# Mutating a minibinder against a hemerythrin-like protein

The target was a hemerythrin-like domain-containing protein from Pseudomonadota. Its binding site was a helical surface where acidic side chains and a few basic ones surrounded uncharged patches.

Target sequence: MQYLDWKSEYKSGLECIDYEHKQLVNTINAVCENLAGKDAVEEVLEQLGLLYEKITTHFALEEKLMQEQQYHLYHGHKAQHAQLLENIRTMMDAYEDGSCDTCNKSLDECLISWFSQHFQTEHGIPIHFSDTSA

Starting minibinder, 85 residues: MRERQKMLLRQANRLLEYVKSGGVPGELGERLKKAAEKLIRVAKEKGIDSEEFREALEEVKELLKKAPNTAEGIHLEYFFENFMR

Predicted complex (target, then binder):
Amino acid sequence: MQYLDWKSEYKSGLECIDYEHKQLVNTINAVCENLAGKDAVEEVLEQLGLLYEKITTHFALEEKLMQEQQYHLYHGHKAQHAQLLENIRTMMDAYEDGSCDTCNKSLDECLISWFSQHFQTEHGIPIHFSDTSA
Amino acid sequence: MRERQKMLLRQANRLLEYVKSGGVPGELGERLKKAAEKLIRVAKEKGIDSEEFREALEEVKELLKKAPNTAEGIHLEYFFENFMR
Repeated sequence: MQYLDWKSEYKSGLECIDYEHKQLVNTINAVCENLAGKDAVEEVLEQLGLLYEKITTHFALEEKLMQEQQYHLYHGHKAQHAQLLENIRTMMDAYEDGSCDTCNKSLDECLISWFSQHFQTEHGIPIHFSDTSA
Repeated sequence: MRERQKMLLRQANRLLEYVKSGGVPGELGERLKKAAEKLIRVAKEKGIDSEEFREALEEVKELLKKAPNTAEGIHLEYFFENFMR
């Protein structure tokens, strides 16, 4: 089965972020299951669009928290968020056009790869938060 | 209709609901309502690749920066800022 398994190395260390990461893992796995079992392009695209909207809310929260904590790697994480959102938009367009060969992987493998990498990059974020707001 | 356009329209309608519910009060709310209505109209009539759409999107983005920092406002601002096209 080509799904994300939640791993301890994905933990950021902030409970609100980790809870949302677990919810995203569940959502991504549901999308991947629908991709594998469905032929209807319109249903797959709708699921990708709804996933994109959920990720938007999640990234907005993360970036707000990182700004408030004066996280020194904030700009790098913001750029990674923007790249992931762009990857999903590009995937949606390619899938809709019937030309999704650019990633050399199936759509579910691409989603799993991007999000596992993203969760790993957020591991241990609280250790790196600045404590300069005092 | 392409999914990215459908996504844009869902979020623009979400913005209208937010403003109508009192999420952005006063004159700023009225300006945002008009900007969101224009964004929807232009997206439907000219498409999301048009210069008219880009201009309408920038107006929504600029007005949202002035809105209160509620959870809904933060989400909407982030979405439109990252829509890219």

The binder met this surface mainly through its first and fourth helices. All structures were computed, and each mutation's effect was inferred from how a predictive model rated the interface, with nothing measured. Each mutant was made from and compared with the working design, the best binder up to that point.

## Mutant 1: E3Q and R10Y

In the binder's first helix, Glu3 lay against target Leu45, Glu46 and Met92, while Arg10 formed a salt bridge with target Glu53. The mutant ranked far lower. It could not be placed reliably on the target, so no contacts explained the drop.

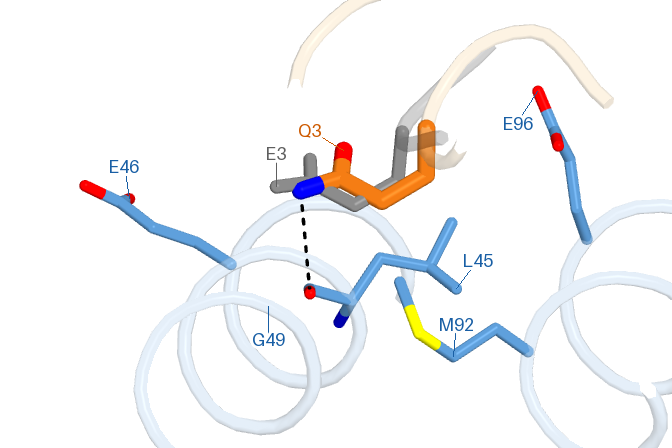
E3Q, with the old side chain gray, the new one orange, and target residues including Leu45, Glu46 and Met92 blue. Here and below, any dashes link polar atoms that lie close in one sampled model; the text goes by what most predictions agree on, which may be fewer bonds.

## Mutant 2: R4Q and F79P

Binder Arg4 paired with target Asp93 near the like-charged Arg89, and fourth-helix Phe79 rested on target Tyr52 and Thr56. The predicted effect was strongly negative. Gln4 hydrogen-bonded to Asp93, while Pro79 reached only Thr56. Proline may have strained the helix as well as removing aromatic contact.

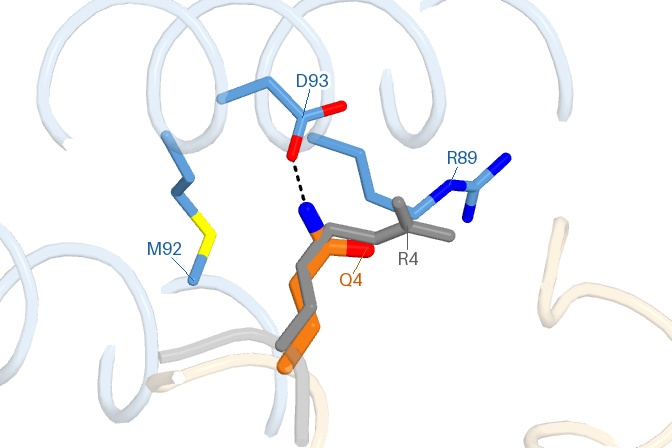
R4Q beside target Arg89, Met92 and Asp93.

## Mutant 3: Q11F and H75F

Binder Gln11 touched target Glu53, and fourth-helix His75 met target Thr56 and hydrogen-bonded to Thr57. These mutations were expected to reduce affinity. Both phenylalanines kept those neighbors, but the hydrogen bond disappeared, perhaps leaving a target hydroxyl poorly satisfied.

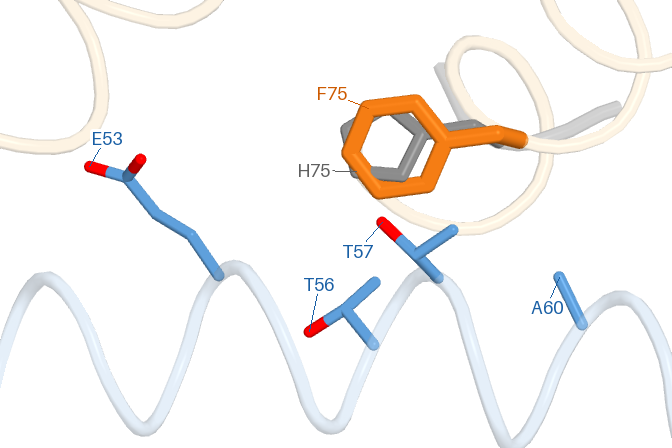
H75F beside target Thr56 and Thr57.

## Mutant 4: E3R and R4F

Binder Glu3 also made a backbone hydrogen bond to target Glu96, next to Arg4's bridge with target Asp93. Replacing both was predicted to impair binding severely. Arg3 and Phe4 still touched target Met92, but both polar links vanished, as did binder Arg2's bridges to target Asp93 and Asp97. Nonpolar contact apparently could not compensate.

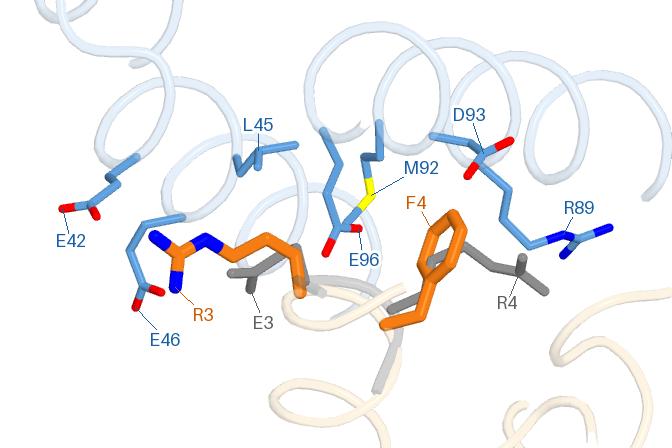
E3R and R4F near target Leu45, Met92 and Asp93.

## Mutant 5: E3K and R4E

This pair reversed the charges of binder Glu3, on target Leu45 and Met92, and binder Arg4, on target Asp93. It ranked far lower. Lys3 left Leu45 to pair with target Asp93 and Glu96, while Glu4 sat near those same acids and was probably repelled.

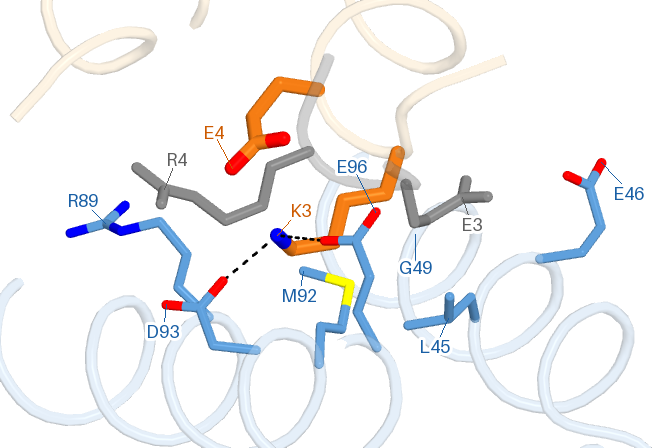
E3K and R4E near target Met92, Asp93 and Glu96.

## Mutant 6: E3I and N82H

Binder Glu3 touched target Leu45, Met92 and Glu46. In the fourth helix, Asn82 met target Leu85 and made backbone hydrogen bonds to target Tyr52 and Arg89. The predicted effect was positive, and this became the working design.

Ile3 kept Leu45 and Met92, His82 added target Ala82, and binder Lys6 and Arg10 gained bridges to target Glu46. Isoleucine plausibly suited the hydrophobic patch and removed an acid from beside Glu46, although either mutation could have supplied the gain.

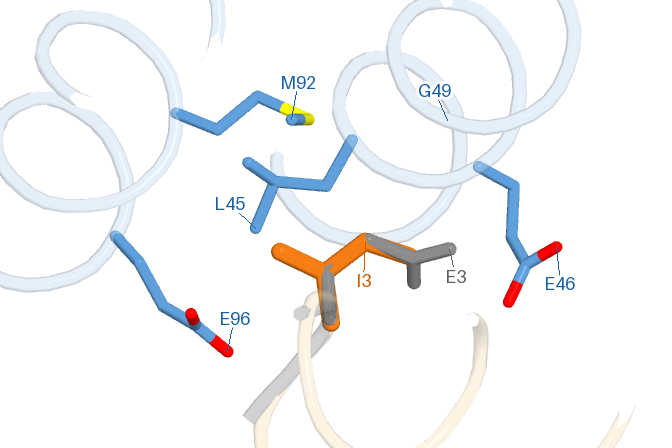
E3I beside target Leu45, Glu46 and Met92.

## Mutant 7: R2L and F79T

Arg2, in the binder's opening loop, bridged to target Glu96 and Asp97, while binder Phe79 covered target Tyr52 and Thr56. The mutant ranked lower. Leu2 merely grazed Glu96, and Thr79 scarcely reached Thr56, suggesting a cost from lost charge pairing, lost aromatic bulk or both.

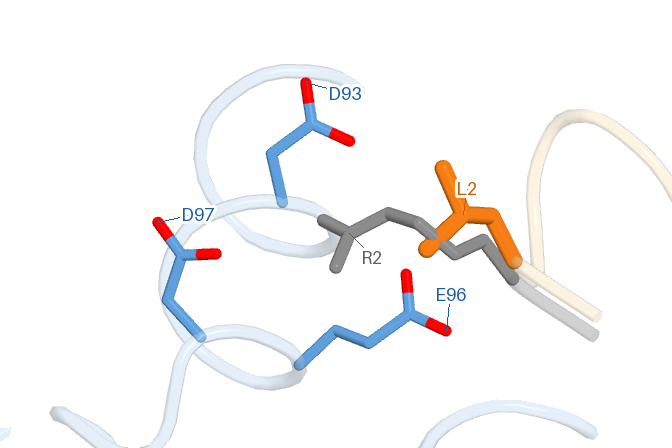
R2L near target Asp93, Glu96 and Asp97.

## Mutant 8: M7F and R85N

Binder Met7 nestled against target Gly49, Tyr52 and Met92, and the binder's terminal Arg85 brushed target Arg89. Predicted affinity was essentially unchanged, and neither mutation was kept. Phe7 traded Tyr52 and Met92 for target Glu46, Leu50 and Glu53, while Asn85 hydrogen-bonded to Arg89. Gains and losses may have balanced.

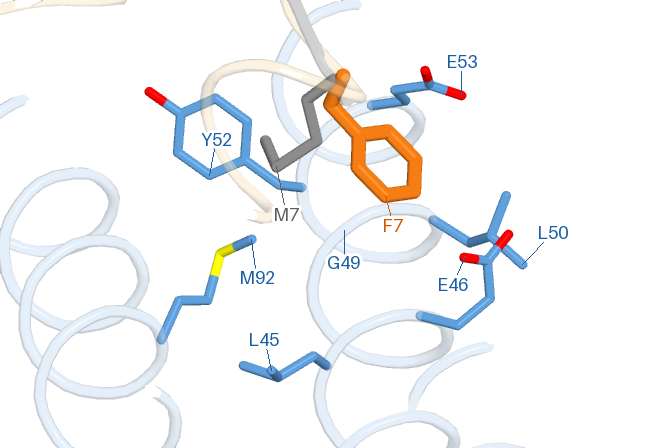
M7F among target Gly49, Leu50, Tyr52 and Met92.

## Mutant 9: R10S and F83P

Binder Arg10 bridged target Glu46 and Glu53, whereas Phe83, in the binder's tail, hardly met target Arg89. The pair was predicted to impair binding. Short, neutral Ser10 made neither bridge. Pro83 stayed peripheral, but binder His82 lost its backbone bond to Arg89. Either loss might have mattered.

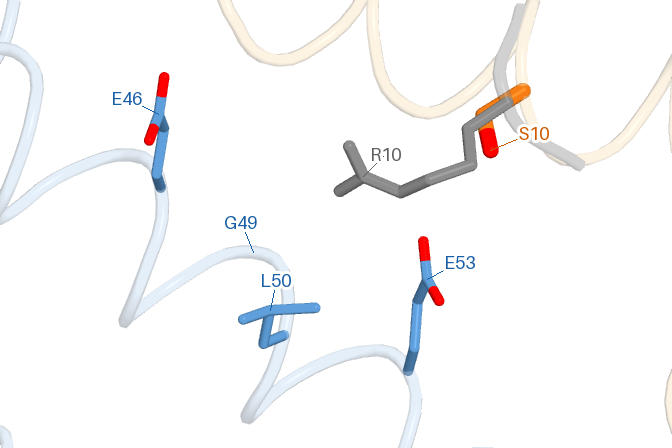
R10S near target Glu46 and Glu53.

## Mutant 10: K44M and N69E

Lys44, in the binder's second helix, had no lasting target contact, and Asn69, in a binder loop, skimmed target Lys64. The predicted effect was neutral, so the working design stayed. Met44 remained uninvolved, while Glu69 formed a salt bridge with Lys64. Such bridges can add little when water competes for the charges.

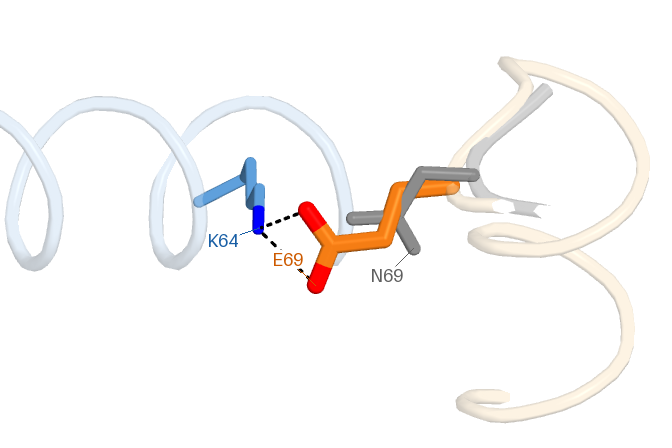
N69E beside target Lys64.

## Mutant 11: I74T and Y78E

In the binder's fourth helix, Ile74 touched target Ala60 and Lys64. Binder Tyr78 spanned target Thr56, Phe59, Ala60 and Leu85 and hydrogen-bonded to Glu63. The changes were expected to reduce affinity.

Thr74 kept only Ala60. Binder Glu78 found a bridge to target Lys78, but gave up most of the ring's contacts and approached the like-charged Glu63, probably a poor exchange.

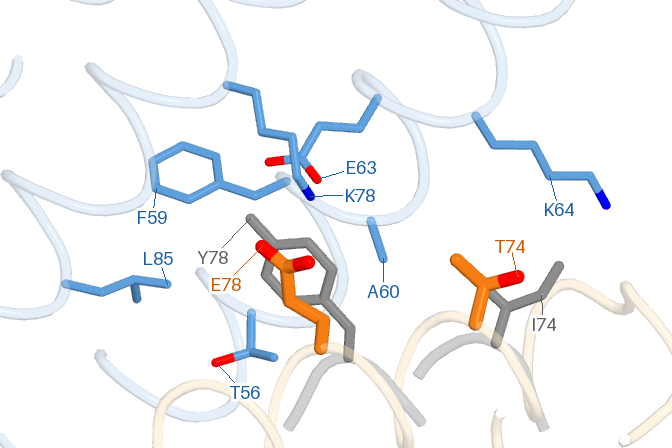
Y78E and I74T near target Phe59, Glu63, Lys64 and Lys78.

## Mutant 12: R2Q and R10P

Binder Arg2 paired with target Glu96 and Asp97, and binder Arg10 with target Glu46 and Glu53. The predicted effect was strongly negative. Gln2 only brushed Glu96, and Pro10 held no steady contact. Beyond the lost bridges, proline may have distorted the first helix.

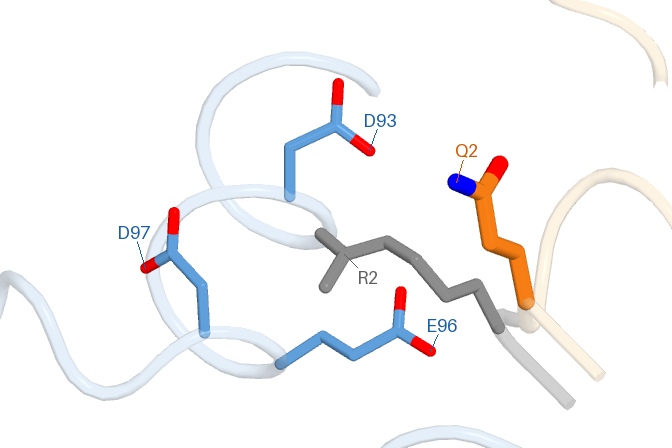
R2Q near target Glu96 and Asp97.

## Mutant 13: M1N and R4E

Binder Met1 lightly touched target Glu96, and binder Arg4 paired with target Asp93. This mutant ranked lower. Asn1 gained a backbone bond to Glu96, but Glu4 faced Asp93 and binder Arg2 lost its bridges. As in mutant 5, repulsion between acids was a likely contributor.

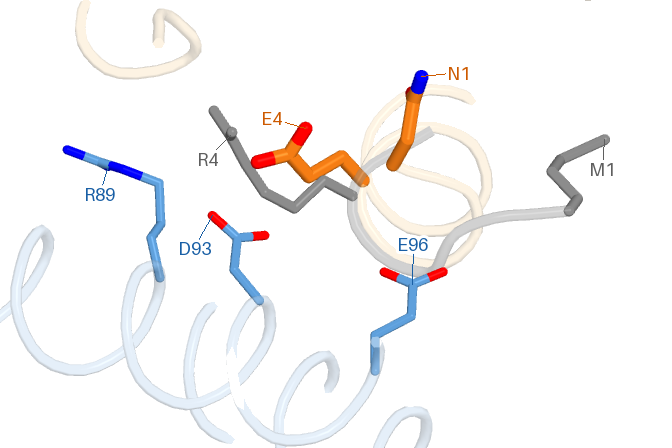
R4E and M1N near target Arg89, Asp93 and Glu96.

## Mutant 14: R4N and N69E

Binder Arg4 lay by target Asp93 and Arg89, while binder Asn69 just reached target Lys64. The ranking barely moved, and the pair was not adopted. Asn4 hydrogen-bonded to Asp93, and Glu69 bridged to Lys64. A neutral amide thus seemed tolerable at position 4, casting suspicion on F79P in mutant 2.

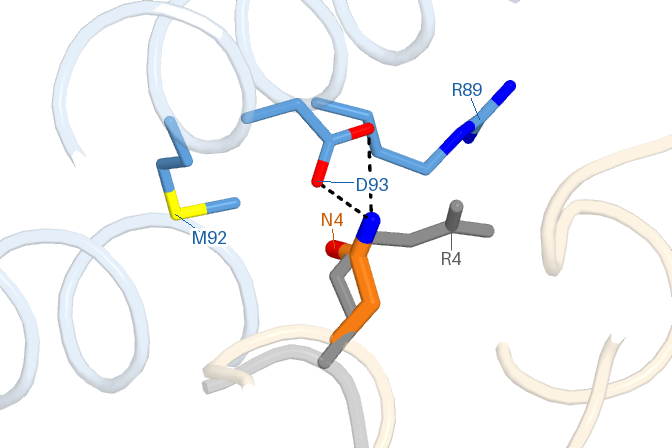
R4N beside target Arg89 and Asp93.

## Mutant 15: I3V and Q11F

Binder Ile3 sat on target Leu45 and Met92, and binder Gln11 hydrogen-bonded to target Glu53. Little change in affinity was expected, and the working design stood. Val3 preserved those hydrophobic contacts, while Phe11 touched Glu53 without the hydrogen bond. This apparent tolerance made H75F the likelier liability in mutant 3.

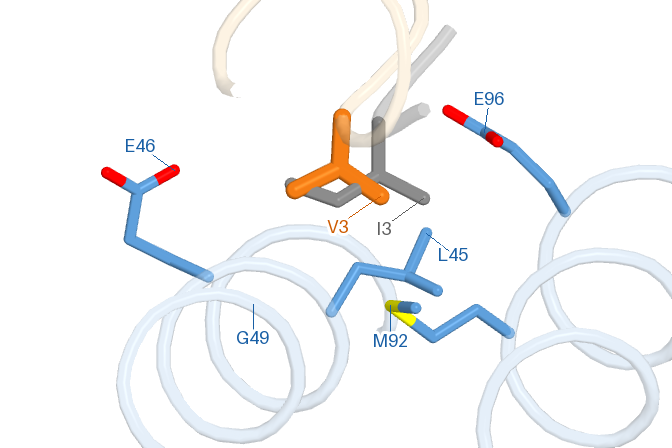
I3V beside target Leu45 and Met92.

## Mutant 16: N69E and H75Q

Binder Asn69 grazed target Lys64, while binder His75 rested on target Thr56 and hydrogen-bonded to Thr57. The pair was predicted to improve binding and was carried into the working design.

Glu69 bridged to Lys64, Gln75 lay against Thr57, and binder Ile3 and Met7 added contacts with target Gly49 and Glu53, respectively. Earlier pairs containing N69E had been neutral, which pointed to Gln75 or the combination. The local contacts did not explain why glutamine would help.

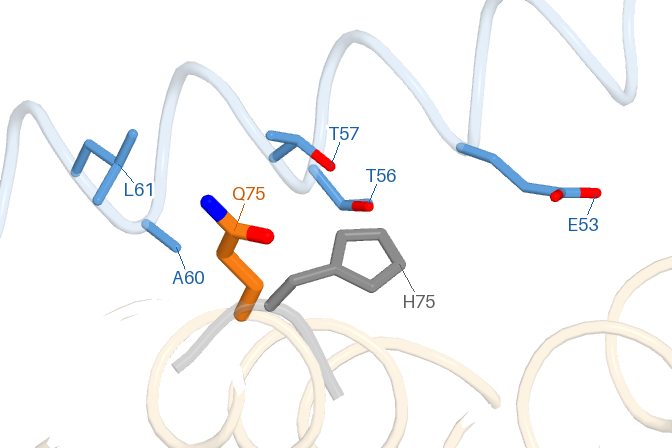
H75Q near target Thr56, Thr57 and Ala60.

## Mutant 17: R2Y and I3E

Binder Arg2 bridged target Glu96 and Asp97, and binder Ile3 covered target Leu45, Gly49 and Met92. The predicted effect was negative. Tyr2 made only a backbone bond to Glu96. Glu3 again lay beside target Glu46, which lost its bridge to binder Arg10. Both mutations plausibly weakened charge pairing.

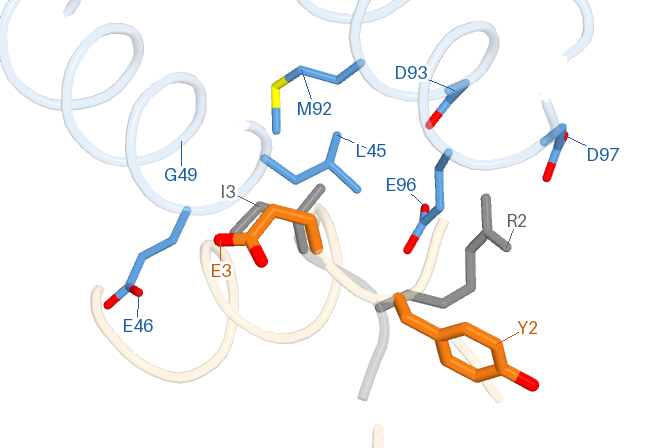
I3E and R2Y near target Leu45, Glu46, Glu96 and Asp97.

## What this target wants from a binder

Mutant 16 was the best overall. Carrying E3I, N69E, H75Q and N82H, it ranked far higher than the start and had a confidently predicted interface.

Final sequence: MRIRQKMLLRQANRLLEYVKSGGVPGELGERLKKAAEKLIRVAKEKGIDSEEFREALEEVKELLKKAPETAEGIQLEYFFEHFMR

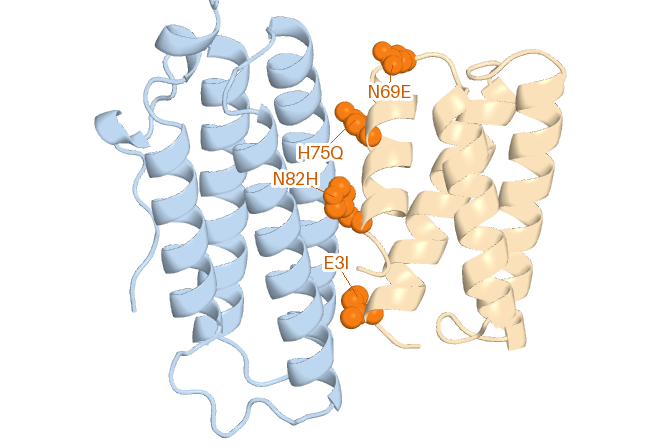
The final complex, with the target pale blue, the binder pale orange, and side chains that differ from the start as orange spheres.

Around the binder's first helix, the predictions favored positive charges facing target acids: Arg2 toward Glu96 and Asp97, and Arg10 toward Glu46 and Glu53. Position 4 accepted arginine or asparagine opposite target Asp93. Position 3 suited isoleucine or valine on target Leu45 and Met92, with binder Met7 lying alongside.

Along the fourth helix, the favored designs kept aromatic Tyr78 and Phe79 over the target surface around Tyr52, Phe59 and Leu85. The best also had polar Gln75 against target Thr57, His82 against target Ala82, and Glu69 in the preceding loop paired with target Lys64.

The predictions disfavored charged residues at binder position 3, acids at 4 or 78, phenylalanine at 75, loss of Arg2 or Arg10, and proline within either contact helix. Because every mutation came with a partner, these preferences remained inferences about individual positions.